# Reshaping a nanobody against a DUF2188 protein

The starting design was a 126-residue nanobody that met its target, a DUF2188 domain-containing protein from Alphaproteobacteria, mainly through its CDR3 loop.

Target sequence: MTTAIFIVIFARKKWWIDLNGKTKGPFVTMDGAQQEAVALASGFAKDGRRAEVQVAEPGEKRRIVYQSSDIGMLGRAAALTNH

Starting nanobody: QVQLVETGGGLVQPGGSLRLSCTASGFTFSEGVMNWVRQAPGKGLEWLSGISGGGDTIYYADSVKGRFTISRDNAKNTLYLQMNSLQPDDTAVYFCAKTLFPELEEEGDLDEIAYWGQGTQVTVSS

Predicted structure:
């Protein structure tokens, strides 16, 4: 089980979301991209997967802005039974 | 999740050679534009080279052209940097990096790098 890491990143004067090398966008604002990334990550967490959103602003250290609960093997089984 | 893990760094004498490897996972490696970037002590990041997903397009920074060779093995999900004629000012942490977009640009743009490895230290000293 791996963590789904969504990267909100500024490139070509727009904002983008990247998950596992697949890019979604463009978004005009960072907040718009971030809200969509958090919505996607929350959907992963609802399905019992670990998910995280990072924001990569130019010239800044990357920061985590959303992080689901860590679900171990036992927690994974419990999350699956909630479907 | 995307993971990039560099290996092959170490101590080498001036004029020597070293081959770095980067093992990639968590994405379709053959579709990813890959790069090498370095950071010398007390310096900023320097883009060195980029290679297209298929390996058919390659660009180098002038500082390493003719001495460094980027390559990839898509069957092994591995990116390589062959470094020859190493000098003390090549001392740096070397990073494997994946570009956000699938198109390789002639000049690397560090802001377009979506994923970074943790780096491997290369030290060139007598």
């Amino acid at each position: 089980m791996t963590t789904a890491i969504f990267i909100v990143i500024f490139a070509r004067k727009k904002w983008w979301i990247d998950l596992n090398g697949k890019t979604k966008g463009p978004f005009v604002t960072m907040d718009g991209a971030q809200q969509e990334a958090v919505a996607l990550a929350s959907g992963f967490a609802k399905d019992g997967r670990r998910a995280e959103v990072q924001v990569a602003e130019p010239g800044e250290k990357r920061r985590i802005v959303y992080q689901s609960s860590d679900i171990g093997m036992l927690g994974r089984a419990a999350a699956l039974t909630n479907h | 999740q995307v993971q990039l893990v560099e290996t092959g760094g170490g101590l080498v004498q001036p004029g020597g050679s070293l081959r770095l490897s980067c093992t990639a996972s968590g994405f379709t490696f053959s579709e990813g534009v890959m790069n090498w970037v370095r950071q010398a002590p007390g310096k900023g990041l320097e883009w060195l080279s980029g290679i297209s997903g298929g390996g058919d397009t390659i660009y180098y920074a002038d500082s390493v052209k003719g001495r460094f060779t980027i390559s990839r093995d898509n069957a092994k999900n591995t990116l390589y940097l062959q470094m020859n004629s190493l000098q003390p000012d090549d001392t740096a942490v070397y990073f494997c990096a994946k570009t956000l977009f699938p198109e390789l640009e002639e000049e690397g743009d560090l802001d377009e790098i979506a994923y970074w490895g943790q780096g491997t230290q290369v030290t060139v000293s007598s």

All structures and binding outcomes here were predicted by computer, not measured. Numbering runs sequentially along each chain rather than following an antibody scheme.

In CDR3, L100 lay against target I9, W16, D18 and T23, and F101 against target A11, R12 and W16. Binder E103, E105 and E112 formed salt bridges with target R12, while I113 and A114 made backbone hydrogen bonds to target R62. Binder Y115 rested on target I7 and hydrogen-bonded to target D18 and the N20 backbone. From the framework, Q1 and V2 touched target I5 and N20.

Each candidate changed the binder's parent sequence, meaning the best design up to that point.

## 1. I113Q

With I113Q, binding was predicted to be much poorer. I113 had made a backbone hydrogen bond to target R62, and the candidate found no reliable placement. Glutamine has the same backbone, so that contact alone did not explain the loss.

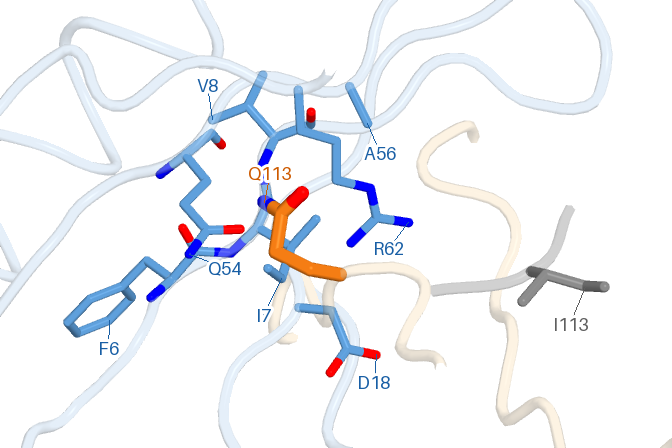
I113Q overlaid on the parent's pose near target I7, D18 and R62, with the old side chain gray, the new one orange and target residues blue. Here and below, any dashes link polar atoms that lie close in one sampled model; a bond that most other predictions lack is treated as absent in the text.

## 2. G26Y, L100D and Y115H

Relative to the parent sequence, G26Y, L100D and Y115H greatly weakened the predicted association, leaving no dependable complex. G26 had only grazed target N20, whereas L100 and Y115 were well embedded. Aspartate beside target I9, W16 and acidic D18 was plausibly unfavorable, though the changes were not separated.

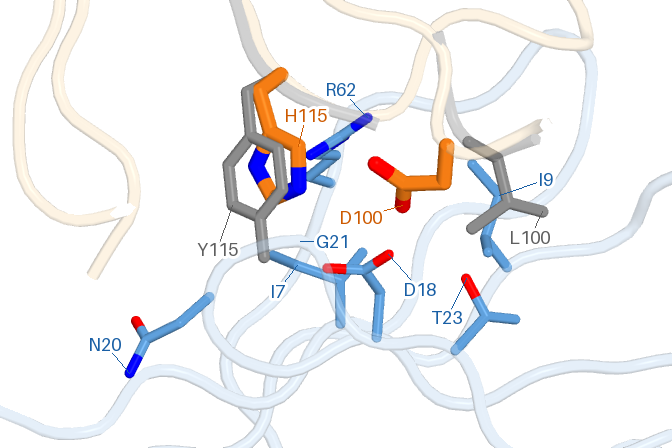
L100D and Y115H overlaid on the parent's pose near target I7, I9 and D18.

## 3. F101W

F101W left the nanobody a weaker predicted binder. Phenylalanine had fitted against target A11, R12 and W16, but with tryptophan the placement became uncertain. Both are aromatic, so the larger ring may have been a poor fit.

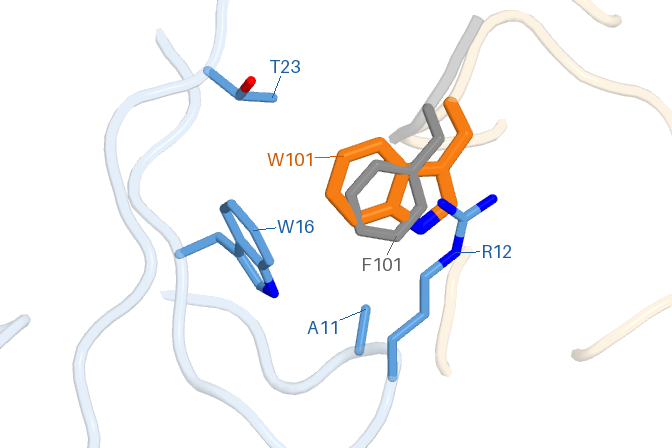
F101W beside target A11, R12 and W16.

## 4. A114Y

With A114Y, binding was expected to be poorer. Tyrosine reached target I9 but gave up the backbone hydrogen bond to target R62. Although binder E112 gained packing against target R12, binder V2, L100 and E105 lost contacts with target N20, W16 and R12, respectively. The bulky ring seemingly shifted the interface.

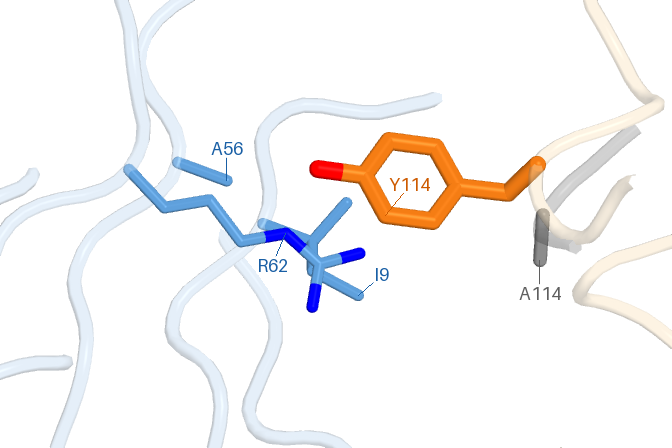
A114Y near target I9, A56 and R62, with the parent overlaid on the new pose.

## 5. D111Y

Compared with the parent sequence, D111Y weakened the modelled association. Aspartate had skimmed target I9, F10 and P58, while tyrosine settled against target P58 and G59. The added packing left the decline unexplained.

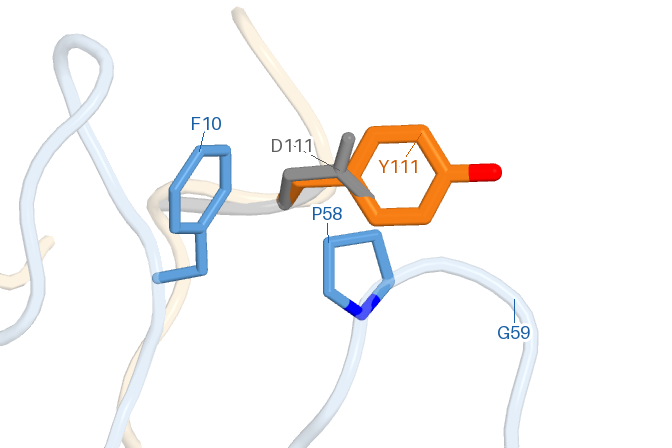
D111Y beside target F10, P58 and G59.

## 6. Y115G

Y115G made the nanobody a far weaker predicted binder, with no trustworthy pose. Glycine removed both the ring that had covered target I7 and D18 and a hydroxyl able to form hydrogen bonds. This suggested that the tyrosine served as an anchor.

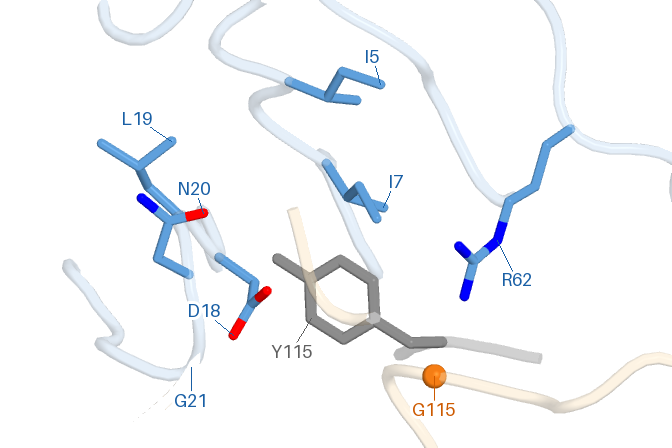
Y115G near target I7, D18 and N20.

## 7. K98L, F101W and Y115H

When K98L, F101W and Y115H were combined, predicted binding was much poorer and the complex poorly defined. K98 had only brushed target G21. F101W had already hurt alone, and histidine may have lacked tyrosine's reach toward target D18 and N20, but each change's share was unknown.

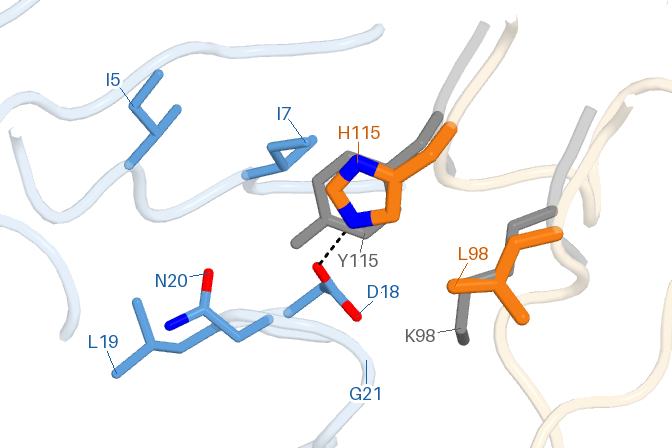
Y115H and K98L near target I7, D18, N20 and G21.

## 8. G26S, F101K and E103D

Against the parent sequence, G26S, F101K and E103D sharply weakened the computed association, and no clear pose emerged. G26 had been peripheral. Lysine replaced a ring with a positive charge beside target R12, while aspartate shortened an acid that had paired with that arginine. Either could have contributed.

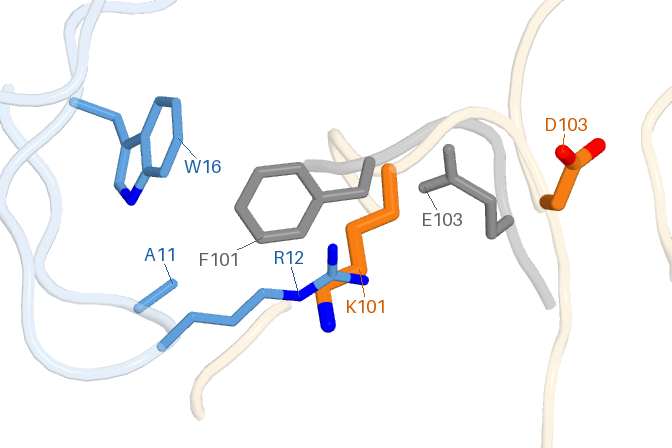
F101K and E103D overlaid on the parent's pose near target A11, R12 and W16.

## 9. F27I

F27I, in CDR1, left a weaker predicted binder. Phenylalanine had lightly touched target N20 and G21, and isoleucine sat more firmly against N20. These contacts did not account for the drop.

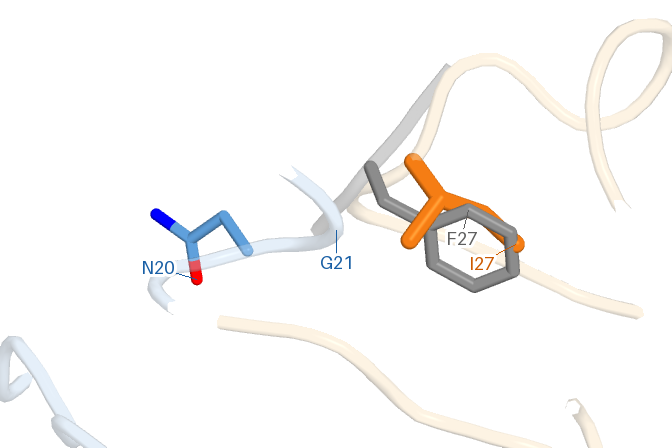
F27I beside target N20 and G21.

## 10. A114S

With A114S, binding was predicted to be better, and this candidate became the parent sequence. Serine kept the backbone hydrogen bond to target R62 and added packing and a hydrogen bond to target D18. A small hydroxyl donor appeared well suited to that carboxylate.

Other contacts adjusted too. Binder K98 gained a salt bridge to target D18, binder Y115 traded its bond to that side chain for one to the target I5 backbone, and binder Q1 reached target T3.

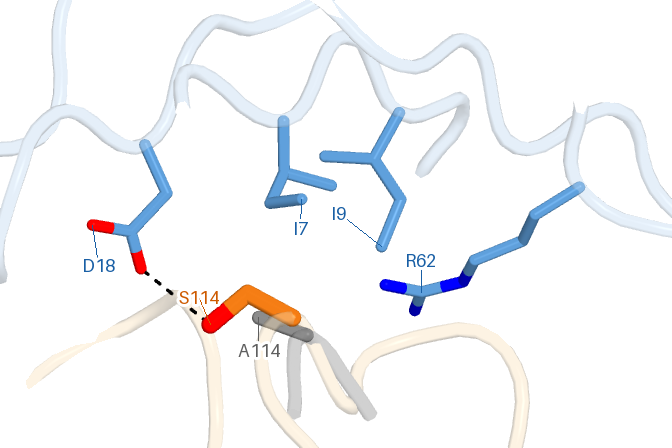
A114S near target I7, I9, D18 and R62.

## 11. E112G

Relative to the new parent sequence, E112G greatly weakened the predicted association. Glutamate had lain against target A11 and R12 and formed a salt bridge with the latter. Without it the nanobody had no settled position, perhaps reflecting both lost charge pairing and a looser loop.

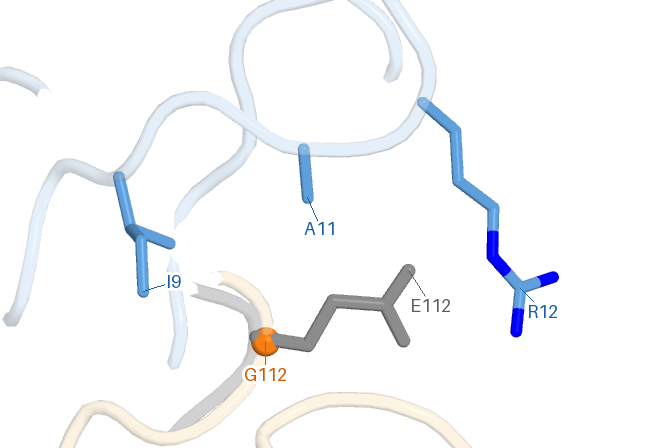
E112G overlaid on the parent's pose near target I9, A11 and R12.

## 12. L100T, E112Q and S114I

L100T, E112Q and S114I produced a far weaker predicted binder that could not be placed reliably. Threonine offered less hydrophobic surface to target I9 and W16, glutamine removed the charge facing target R12, and isoleucine lacked serine's hydroxyl for target D18. Any of these might have mattered.

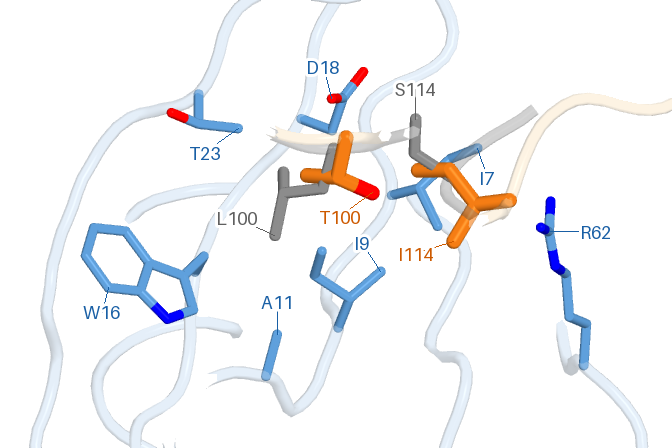
L100T and S114I near target I9, W16, D18 and R62.

## 13. K98S, I113E and Y115T

With K98S, I113E and Y115T, binding was expected to be much poorer, and the pose was unresolved. The changes removed the lysine paired with target D18 and the ring lying on target I5 and I7, and added an acid where the backbone had bonded to target R62. Their effects could not be disentangled.

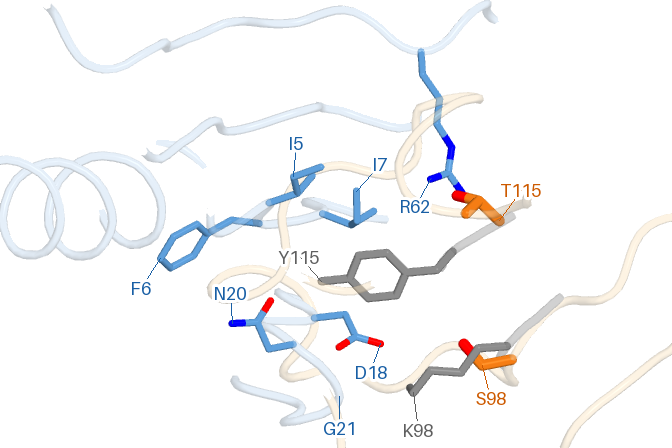
Y115T and K98S overlaid on the parent's pose near target I5, I7, D18 and G21.

## 14. Y115L

Compared with the parent sequence, Y115L severely weakened the modelled association. Tyrosine had hydrogen-bonded to the target backbone at I5, D18 and N20, whereas leucine scarcely reached target I7 and R62. Binder E31 gained a salt bridge to target K22, and binder E105 lost its bridge to target R12. Hydrophobicity alone apparently could not replace tyrosine's ring and hydroxyl.

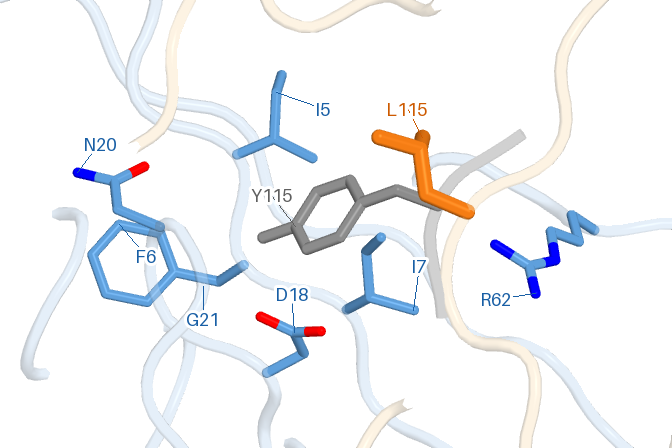
Y115L near target I5, I7, D18, N20 and R62.

## 15. E103H, E105D and I113L

E103H, E105D and I113L left the nanobody a stronger predicted binder, and all were carried forward. E103 had by then only grazed target R12, while E105 formed a salt bridge with it; neither replacement held a steady target contact. L113 retained the backbone bond to target R62. The contacts did not explain the gain, but suggested that the E105 bridge was dispensable.

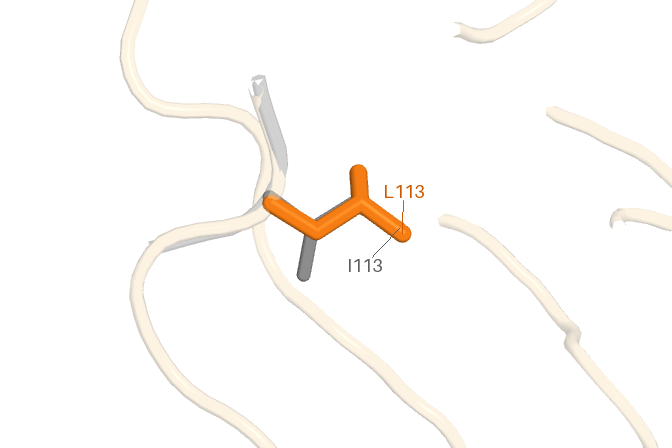
I113L, with no target residue close enough to be drawn.

## 16. G32S

With G32S, predicted binding was better, and the change joined the parent sequence. Neither residue at this CDR1 position consistently touched the target. Elsewhere, binder Q1 gained packing against target A4 and binder S114 lost it against target I7, so the benefit was probably indirect.

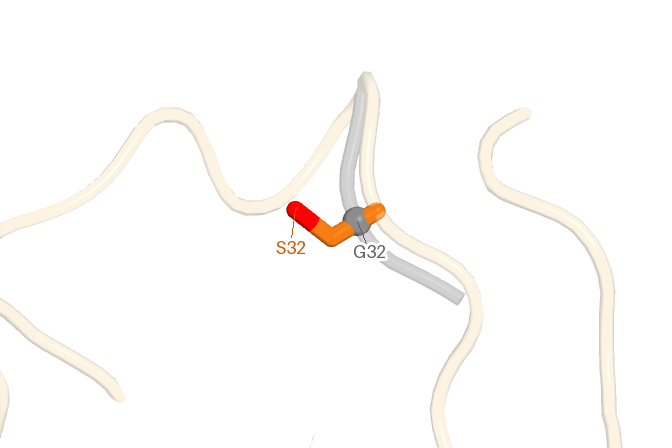
G32S, with no target residue near enough to show.

## 17. E112G

Relative to this updated parent sequence, E112G greatly weakened the computed association. The salt bridge to target R12 disappeared, and glycine made only glancing contact with target I9 and A11. As in candidate 11, this glutamate appeared to be an important partner for the arginine.

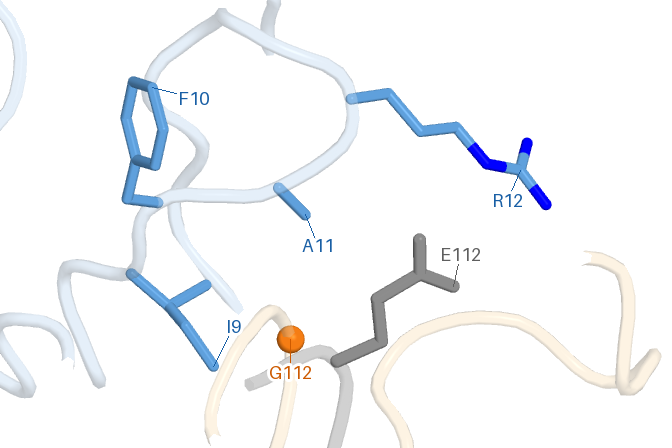
E112G beside target I9, F10, A11 and R12.

## 18. T57N

T57N left an about equally good predicted binder and was not kept. This CDR2 position had no lasting target contact before or after, consistent with a polar swap outside the interface.

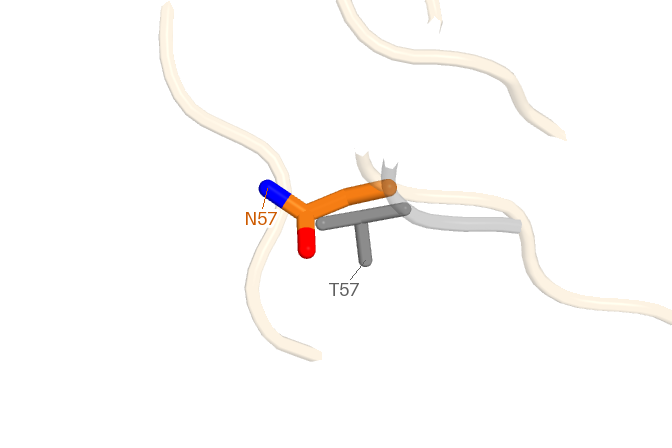
T57N, with no target residue within drawing distance.

## 19. F101Q

With F101Q, binding was predicted to be much poorer, and no convincing complex formed. Flexible, polar glutamine probably could not reproduce the flat face that phenylalanine had presented to target A11, R12 and W16.

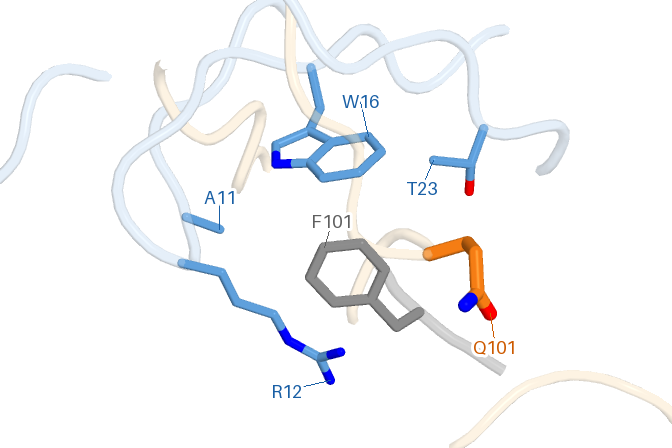
F101Q overlaid on the parent's pose near target A11, R12 and W16.

## What this target wants from a binder

The best design was candidate 16, carrying G32S, E103H, E105D, I113L and A114S. It was predicted to bind far better than the start, with a confidently modelled interface.

Final sequence: QVQLVETGGGLVQPGGSLRLSCTASGFTFSESVMNWVRQAPGKGLEWLSGISGGGDTIYYADSVKGRFTISRDNAKNTLYLQMNSLQPDDTAVYFCAKTLFPHLDEEGDLDELSYWGQGTQVTVSS

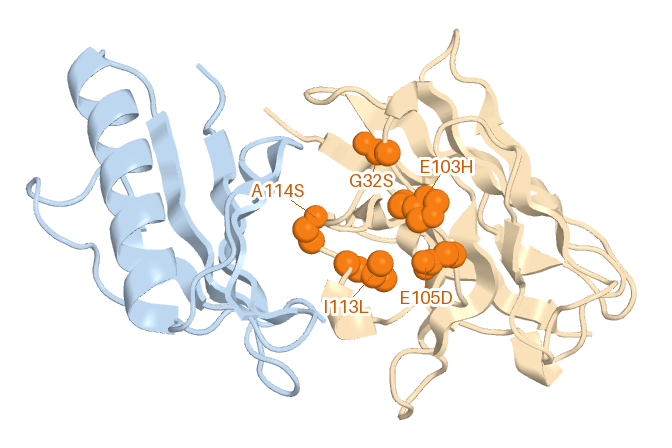
The final complex, with the target pale blue, the binder pale orange and side chains that differ from the start as orange spheres.

The predictions favored an interface carried by CDR3. Binder L100 and F101 supplied hydrophobic packing around target I9, A11 and W16, while Y115 combined a ring on target I7 with hydrogen bonds to the target backbone. Target R12 favored an acid at binder position 112, and target D18 a small hydroxyl at 114, alongside positively charged binder K98. Position 113 held target R62 through its backbone, with isoleucine or leucine in the better designs.

The predictions argued against replacing binder F101, E112 or Y115, and against tyrosine at 111 or 114, glutamine at 113 or isoleucine at 27. Polar residues at 100 also fared badly, though only tested alongside other changes. Overall, they favored preserving the anchors and making small additions, such as a hydroxyl facing target D18, over adding bulk.